Engineer: The target is the response regulatory domain of hybrid signal transduction histidine kinase M from Dictyostelium discoideum. The binder is an antibody Fv, and numbering runs sequentially along each chain.
Target sequence: NILLVEDNLVNAKIAMTVLRKHNFRVELSKNGQLAMERIKQSHSSFDLILMDIHMPVMDGITCSKLTRKFETEHGLKHLPIIALTADATTGHKNLCLEAGCNEFMSKPLDYALLISLLKKLV
Starting heavy-chain and light-chain sequences: VH: EVQLVESGGGLVQPGGSLRLSCAASGFTLSDYYMTWVRQAPGKGLEWVSVIDFDDVTNYADSVKGRFTISRHNSKNTLFLQMNSLRAEDTAVYYCARALGSGIFDVWGQGTTVTVSS VL: DIQMTQSPSSLSASVGDRVTITCRASQSIKIFLNWYQQKPGKAPKLLIFAASNLETGAPSRFSGSGSGTDFTLTISSLQPEDFATYYCQQGYDPQPYTFGQGTKLEIK

Here is the predicted structure of the unmutated complex.
């Protein structure tokens, strides 16, 4: 069961379609604030988070930091977070790592690579 | 340059107390998880405690109720108050910065605590 | 607690050898496995994080692999400065974070 955090409806629909074809259950949150609400509600129901970094309301960096904070404060085991970002610079990757992301994928997504990565992380 | 420097170790009798300090430079300590890890002589590494950026703390069962992790943000300094010390607390104590979920990327040089009568 | 078991506990090898150290978790820790190097009298130093990501400044001869319960640290061509003790550590369950018992790598 995957939590997809993505504000772009076209990107979200494509991702969900591909993931569901490969037998992943996918739930969408349209921004970081909605994602945090779902994480606080049902953390144990998810196996992995796909986190778009650039989003309105609450960006993916902030959402990742808050997710790790929630997990640590409640003694919860950490969910894998894959950052989805157009910015593949070393400085940006370091920022994602510091926020708690585990892996990174550049946009536009290579779905074959994504599926391969997801199968390793579950 | 990112750096952590521990101090405050020494020799103490069983039942005694010590306060360890860890001065951070090159980064803002309150932006990160900070942790203490110890290593008994000739032994491996053991996680002791963690503090998050809202001062929520967690402890290993072996030190709960006896040790308190804290920090002073304006001095960029982490502390470990150790009370009711036992011989098994004898170790080198390292402070470490945590990146993301449980990655300890920067370590201090360690300070030695010896609990002996 | 998640038990981390390293194998072997000690290892003798020659400069230029390919060395493999394993770490097994008592339950799945997904990719939340970190490797540290510690030289005598020195603090541990992060080497690999999230199973396979090389820390900035770590030599490229080090690599990590694995997920779930079985993880491997590999040194492709051993150098004199690599003789140290290596620890794995799970970052999956923060209460408590746990380390393997260590693998001491010695000169043959």
């Amino acid at each position: 069961n995957i939590l997809l955090v993505e504000d772009n409806l076209v990107n979200a629909k494509i991702a969900m379609t591909v993931l569901r074809k490969h037998n992943f259950r996918v739930e969408l949150s349209k921004n970081g604030q909605l994602a945090m609400e779902r994480i606080k509600q049902s953390h144990s129901s998810f196996d992995l988070i796909l986190m778009d970094i650039h989003m309105p309301v609450m960006d993916g960096i902030t959402c990742s930091k808050l997710t790790r904070k929630f997990e640590t404060e409640h003694g919860l085991k950490h969910l894998p977070i894959i950052a989805l970002t157009a910015d593949a610079t070393t400085g940006h990757k370091n920022l994602c790592l510091e926020a708690g992301c585990n892996e990174f994928m550049s946009k536009p997504l290579d779905y074959a690579l994504l599926i391969s990565l997801l199968k390793k992380l579950v | 340059e990112v750096q952590l420097v521990e101090s405050g170790g020494g020799l103490v009798q069983p039942g005694g107390s010590l306060r360890l300090s860890c001065a951070a430079s090159g980064f803002t300590l309150s932006d990160y998880y900070m942790t203490w890890v110890r290593q008994a002589p000739g032994k491996g590494l053991e996680w002791v405690s963690v503090i998050d950026f809202d001062d929520v703390t967690n402890y290993a069962d072996s030190v709960k109720g006896r040790f308190t992790i804290s920090r002073h943000n304006s001095k960029n300094t982490l502390f470990l108050q150790m009370n009711s010390l036992r011989a098994e607390d004898t170790a080198v104590y390292y402070c470490a910065r945590a990146l993301g979920s449980g990655i300890f990327d920067v370590w201090g040089q360690g300070t030695t605590v010896t609990v002996s009568s | 607690d998640i038990q981390m078991t390293q194998s072997p506990s000690s290892l003798s090898a020659s400069v230029g050898d390919r060395v493999t150290i394993t770490c097994r978790a008592s339950q799945s820790i997904k990719i939340f496995l970190n490797w540290y190097q510690q030289k005598p009298g020195k603090a541990p130093k992060l080497l690999i994080f999230a199973a396979s990501n090389l820390e900035t400044g770590a030599p490229s001869r080090f690599s990590g692999s694995g997920s779930g319960t079985d993880f491997t640290l590999t040194i492709s061509s051993l150098q004199p400065e690599d003789f140290a003790t290596y620890y794995c550590q799970q970052g999956y369950d923060p209460q408590p974070y746990t380390f393997g018992q260590g693998t001491k790598l010695e000169i043959k």
What does the site look like?

Analyst: It combines helical residues, K65 to E73 and L97 to A99, with the loops G75 to P80 and G100 to N102. It is mixed in charge: K69 and K77 are positive, E73 and E98 negative, while L76, L79, P80 and L97 offer greasy contacts. In the starting model, the heavy chain covers K69, E73 and E98, and the light chain covers K77 to P80 and N102. Structures and binding effects alike are computed here; none has been measured in a laboratory.

Engineer: The starting design is the first reference. Is heavy-chain D52A, in CDR-H2, likely to strengthen binding?

Analyst: Yes, that is the prediction, and D52A becomes the reference. D52 sits close to the target's E73, so two negative charges face each other. A52 makes no steady target contact, and the neighbouring heavy-chain D54 is no longer listed close to E73 either. Relief of charge repulsion is the likely reason.

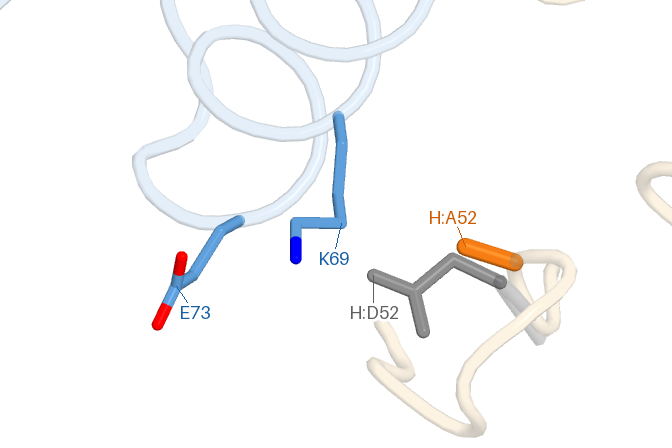
Close-up of heavy-chain D52A, with the old side chain in gray, the new one in orange, and target residues K69 and E73 in blue. Throughout, dashed lines are the polar contacts of just the one model drawn; the text follows the consensus of the predictions, so the two can differ.

Engineer: Next is light-chain P94D, in CDR-L3. Is it correct to say that this candidate outperforms the reference?

Analyst: Incorrect; it is predicted to underperform by a wide margin, so the reference stays. P94 packs against the target's G75, L76 and H78. The model cannot place the D94 candidate with confidence, so its new contacts can't be read. A plausible reason is that a charged side chain is a poor substitute for a nonpolar one beside L76.

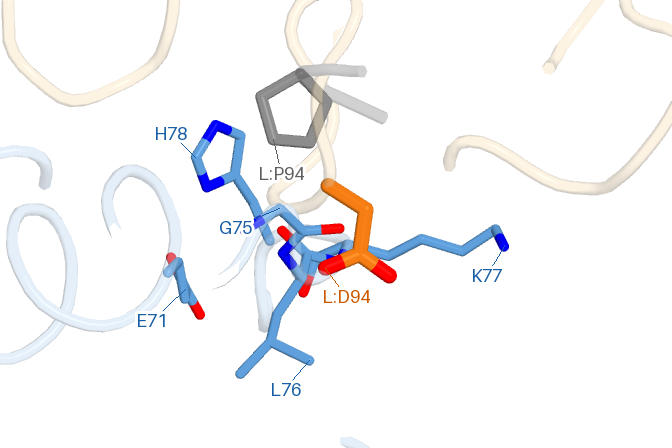
Close-up of light-chain P94D, laid onto the earlier design's pose, with target residues including G75, L76 and H78.

Engineer: Heavy-chain D54E keeps the charge but lengthens the side chain. Is predicted binding preserved, improved or reduced?

Analyst: Improved, and E54 is carried forward. Both D54 and E54 pack on the target's K69 and form a salt bridge with it. Around them, heavy-chain V56 gains packing on K69, while heavy-chain Y33 loses its packing on T72. The longer acid may suit K69 better, but the contacts alone don't settle it.

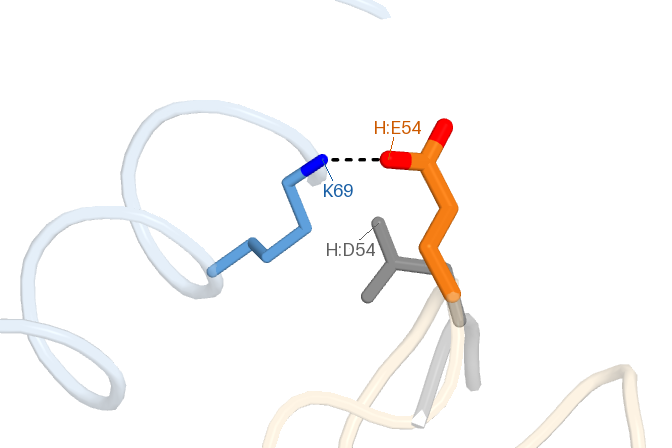
Close-up of heavy-chain D54E beside target residue K69.

Engineer: On that reference, does heavy-chain L99T, in CDR-H3, weaken binding?

Analyst: Yes, it is expected to, and the mutation is not kept. L99 packs on the target's E98, whereas T99 makes only slight contact with L97. The smaller side chain probably gives up packing here.

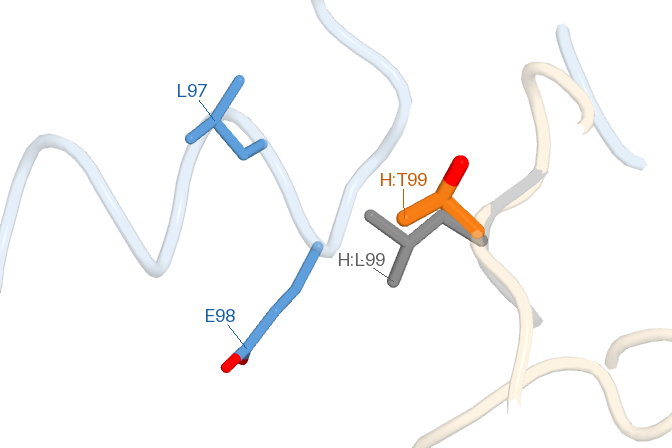
Close-up of heavy-chain L99T near target residues L97 and E98.

Engineer: Now L99T returns with a partner, as heavy-chain Y33V/L99T. Y33 is in CDR-H1. Is the pair likely to strengthen binding?

Analyst: Yes, likely, and the pair joins the reference. Y33 hydrogen-bonds to the backbone of the target's R68 and K69 and packs on R68; V33 has no steady target contact. Yet T99 now packs on both L97 and E98. Nearby, heavy-chain F53 gains packing on A99, and heavy-chain G100 exchanges a backbone hydrogen bond to H78 for a backbone-to-backbone one with E98. Light-chain P94 loses its packing on G75. L99T alone is predicted to be worse, so its value seems to depend on what surrounds it. Y33V alone is untested, so the gain belongs to the pair.

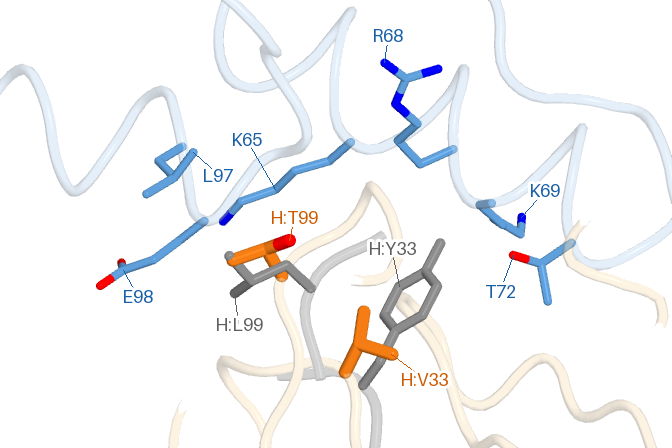
Close-up of heavy-chain Y33V/L99T, with target residues including R68, K69, L97 and E98.

Engineer: Consider heavy-chain E54W with light-chain A50Q, the latter in CDR-L2. Does this candidate outperform the reference?

Analyst: No; it is predicted to fall far behind, and the reference is unchanged. E54 packs on K69 and holds a salt bridge with it, while A50 has no steady target contact. The new pose is too uncertain to read. Tryptophan cannot supply the negative charge that pairs with K69, which may explain the loss, but A50Q could contribute too.

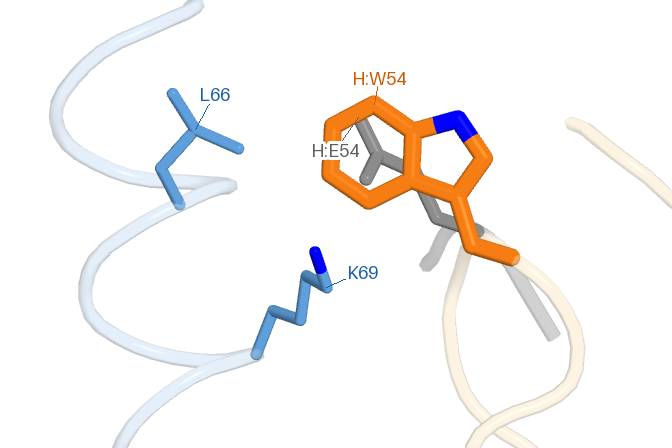
Close-up of heavy-chain E54W, laid onto the earlier design's pose, with target residues L66 and K69.

Engineer: Following heavy-chain D31S, in CDR-H1, is binding preserved, improved or reduced?

Analyst: Reduced, according to the prediction, so D31 stays. Neither D31 nor S31 steadily touches the target; the changes appear in CDR-H3. Heavy-chain T99 loses its packing on L97 and E98, and heavy-chain G100 shifts its backbone hydrogen bond from E98 to L97. Heavy-chain S101 gains packing on H78 and a hydrogen bond to N102, evidently without making up the difference. The contacts don't show how position 31 causes this.

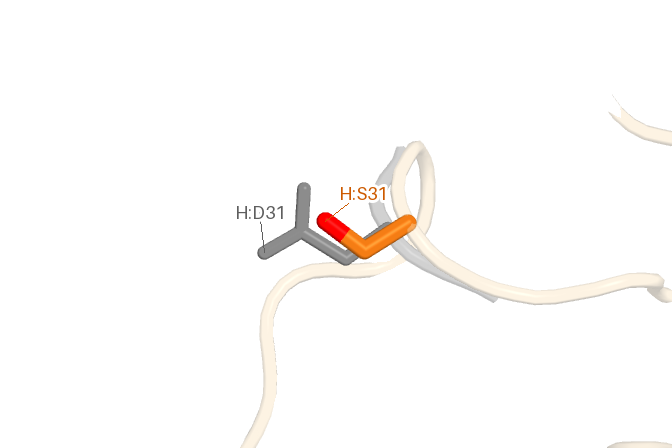
Close-up of heavy-chain D31S, where no target residue is close enough to be drawn.

Engineer: Does heavy-chain F53W, in CDR-H2, weaken binding?

Analyst: No, predicted binding looks about the same; with no gain, F53 remains in the reference. F53 packs on the target's K65, R68 and A99, and W53 on K65, K69 and A99. Heavy-chain A52 loses its packing on T72. One large aromatic ring seems able to stand in for another.

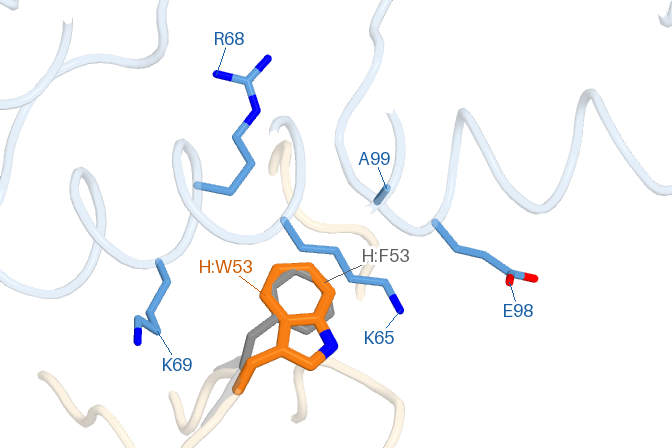
Close-up of heavy-chain F53W, with target residues including K65, R68, K69 and A99.

Engineer: Is heavy-chain E54Y with light-chain A50Q likely to strengthen binding?

Analyst: No, it is predicted to weaken it greatly, and it is set aside. E54 again gives up its salt bridge and packing with K69, A50 again starts without a steady contact, and again no pose can be trusted. Tyrosine, like tryptophan, brings no negative charge for K69. Because A50Q is present both times, position 54 isn't yet isolated.

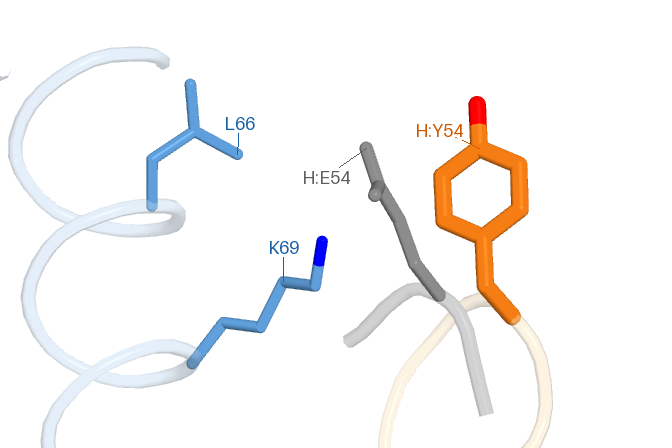
Close-up of heavy-chain E54Y, laid onto the earlier design's pose, with target residues L66 and K69.

Engineer: Turning to the light chain, does K30L/F49L outperform the reference? K30 is in CDR-L1 and F49 in the framework.

Analyst: It does not; the prediction is far worse, and both original residues stay. K30 hydrogen-bonds to the backbone of the target's D47 and packs on P80, and F49 packs on L97. The candidate's own contacts can't be read reliably. Leucine cannot make K30's side-chain hydrogen bond, which may matter, but the two mutations can't be separated.

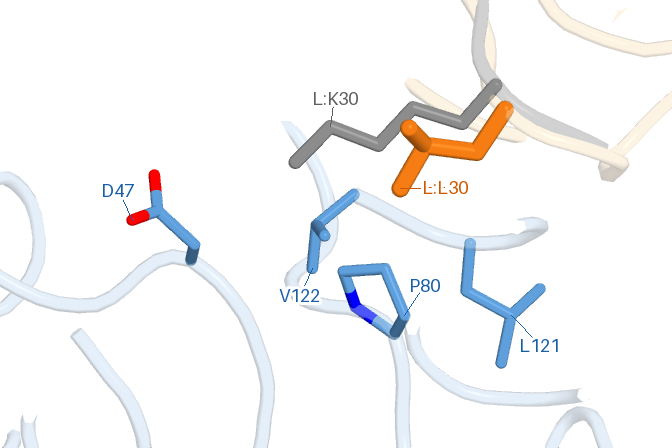
Close-up of light-chain K30L, laid onto the earlier design's pose, with target residues including D47 and P80.

Engineer: Following heavy-chain F53H/T99Y, is binding preserved, improved or reduced?

Analyst: Strongly reduced, by prediction, so the reference holds. F53 packs on K65, R68 and A99, but H53 has only slight contact with K69. Y99 keeps T99's packing on L97 and E98. Light-chain I31 gains packing on N102 and light-chain P94 on G75. Against that, heavy-chain G100 loses its backbone hydrogen bond with E98, and heavy-chain S101 its packing on the target's own G100. The smaller, more polar ring at 53 may be part of the problem, though T99Y can't be cleared.

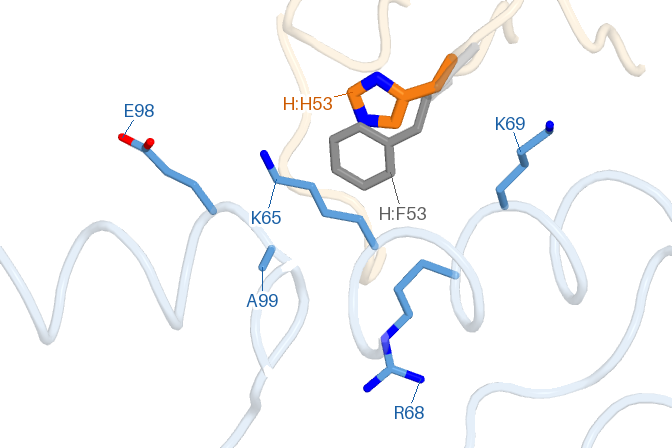
Close-up of heavy-chain F53H, with target residues including K65, R68, K69 and A99.

Engineer: Does heavy-chain T99D weaken binding?

Analyst: Yes, and the predicted loss is large; T99 is retained. T99 packs on L97 and E98, while D99 only grazes L97, E98 and the target's G100. Heavy-chain G100 also loses its backbone hydrogen bond with E98, and heavy-chain S101 its packing on the target's G100. A negative side chain is probably unwelcome beside the negative E98.

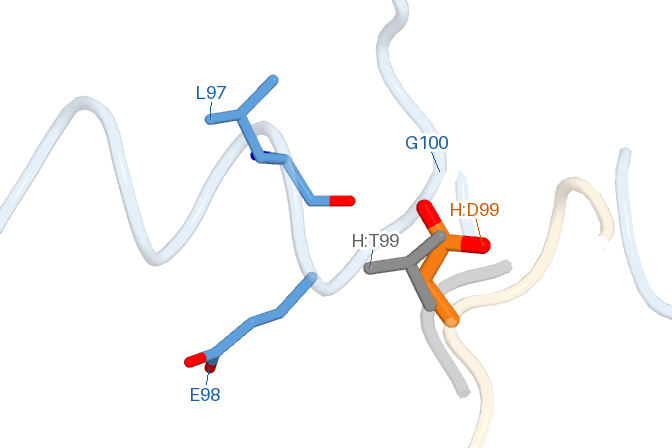
Close-up of heavy-chain T99D near target residues L97, E98 and G100.

Engineer: Is light-chain K30N/F32T, both in CDR-L1, likely to strengthen binding?

Analyst: No, it probably weakens it severely, and neither mutation is adopted. K30 holds the backbone of D47 and packs on P80; F32 packs on H78, P80 and N102. The model offers no dependable pose for the replacements. Threonine is much smaller than phenylalanine, so lost packing is a reasonable suspect, but the pair doesn't show which change matters more.

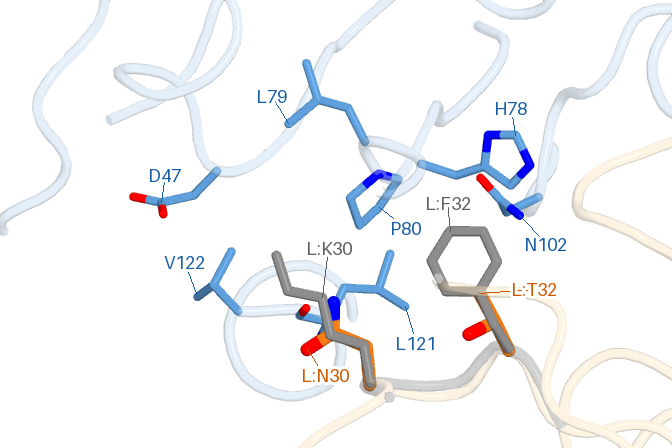
Close-up of light-chain K30N/F32T, laid onto the earlier design's pose, with target residues including D47, H78, P80 and N102.

Engineer: Heavy-chain E54N changes position 54 alone. Does it outperform the reference?

Analyst: Incorrect; it is predicted to be far worse, and E54 stays. E54 packs on K69 and forms a salt bridge with it, whereas N54 has no reliably modelled contacts. Asparagine is polar but uncharged, so losing the negative charge opposite K69 is the likely cause. Here no second mutation clouds the picture.

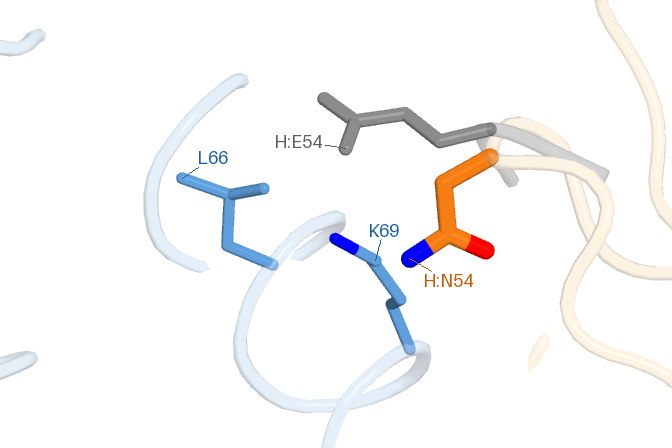
Close-up of heavy-chain E54N, laid onto the earlier design's pose, with target residues L66 and K69.

Engineer: With heavy-chain D105A, in CDR-H3, is binding preserved, improved or reduced?

Analyst: Improved, the prediction says, and A105 enters the reference. Neither D105 nor A105 has a steady target contact. Elsewhere, heavy-chain R97 gains a salt bridge with the target's E98, while heavy-chain Y32 loses its hydrogen bond to E98. The new pairing of opposite charges may account for the gain, but how position 105 brings it about isn't shown.

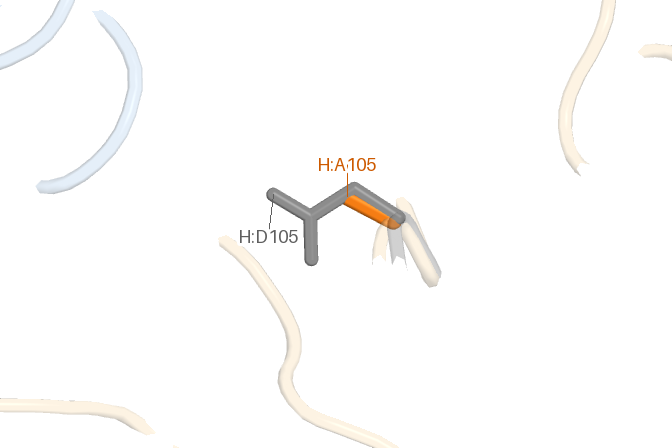
Close-up of heavy-chain D105A, where no target residue is close enough to be drawn.

Engineer: Does heavy-chain I103T with light-chain P96S weaken binding? These sit in CDR-H3 and CDR-L3.

Analyst: No, it is predicted to strengthen it, and both mutations are carried forward. I103 only brushes L97 and T103 has no steady contact; P96 and S96 have none either. The gains lie elsewhere in the light chain: I31 packs on N102, F32 on L79, and N53 hydrogen-bonds to E103. Those contacts could explain the improvement, but not which mutation produces it.

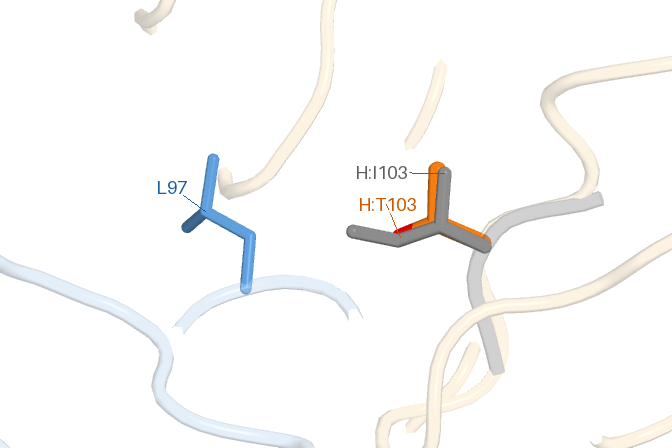
Close-up of heavy-chain I103T near target residue L97.

Engineer: Is light-chain F32M likely to strengthen binding?

Analyst: No, it is probably neutral, so F32 stays. F32 packs on H78, L79, P80 and N102; M32 keeps H78 and P80. Light-chain I31 trades packing on N102 for packing on E103. Methionine is also sizeable and nonpolar, which may be enough here.

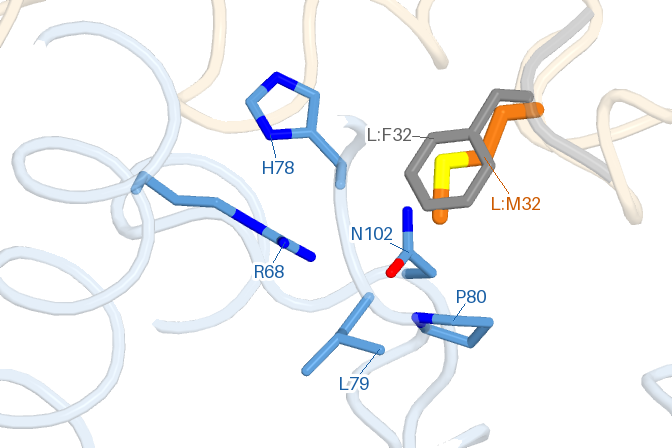
Close-up of light-chain F32M, with target residues including H78, L79, P80 and N102.

Engineer: Which design ends up as the overall best?

Analyst: The reference carrying heavy-chain D52A/Y33V/D54E/L99T/I103T/D105A and light-chain P96S. It is predicted to bind far better than the start, with a confidently modelled interface.
Final heavy-chain and light-chain sequences: VH: EVQLVESGGGLVQPGGSLRLSCAASGFTLSDYVMTWVRQAPGKGLEWVSVIAFEDVTNYADSVKGRFTISRHNSKNTLFLQMNSLRAEDTAVYYCARATGSGTFAVWGQGTTVTVSS VL: DIQMTQSPSSLSASVGDRVTITCRASQSIKIFLNWYQQKPGKAPKLLIFAASNLETGAPSRFSGSGSGTDFTLTISSLQPEDFATYYCQQGYDPQSYTFGQGTKLEIK

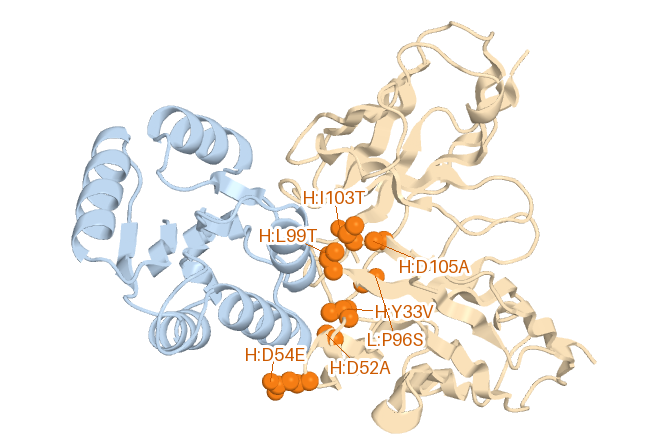
The whole final complex, with the target in pale blue, the binder in pale orange, and side chains that differ from the start as orange spheres.

Engineer: So what does this target want from a binder?

Analyst: The predictions favor matching its charges one by one. Opposite K69, heavy-chain 54 needs an acid, with glutamate ahead of aspartate; every uncharged replacement tried is far worse, and asparagine shows it alone. Near E73 and E98, avoid added negative charge: heavy-chain D52A helps and T99D hurts, while R97 can pair with E98.

Heavy-chain 53 favors a large aromatic side chain over K65, R68 and A99; phenylalanine and tryptophan look equivalent, and histidine fails, though only alongside T99Y. Heavy-chain 99 depends on context: threonine is favored with V33, but leucine is better when Y33 is present.

On the light chain, position 94 favors nonpolar proline near L76 and H78, not aspartate. Position 32 wants a sizeable nonpolar side chain against H78 and P80, either phenylalanine or methionine. Keeping K30 on D47 and F49 on L97 is prudent, but neither has been tested alone. Light-chain Y92, D93 and Y97 also hold K77 and H78, and remain unvaried.

Finally, residues without target contact still deserve care: D31S is predicted to hurt and D105A to help, and neither touches the target.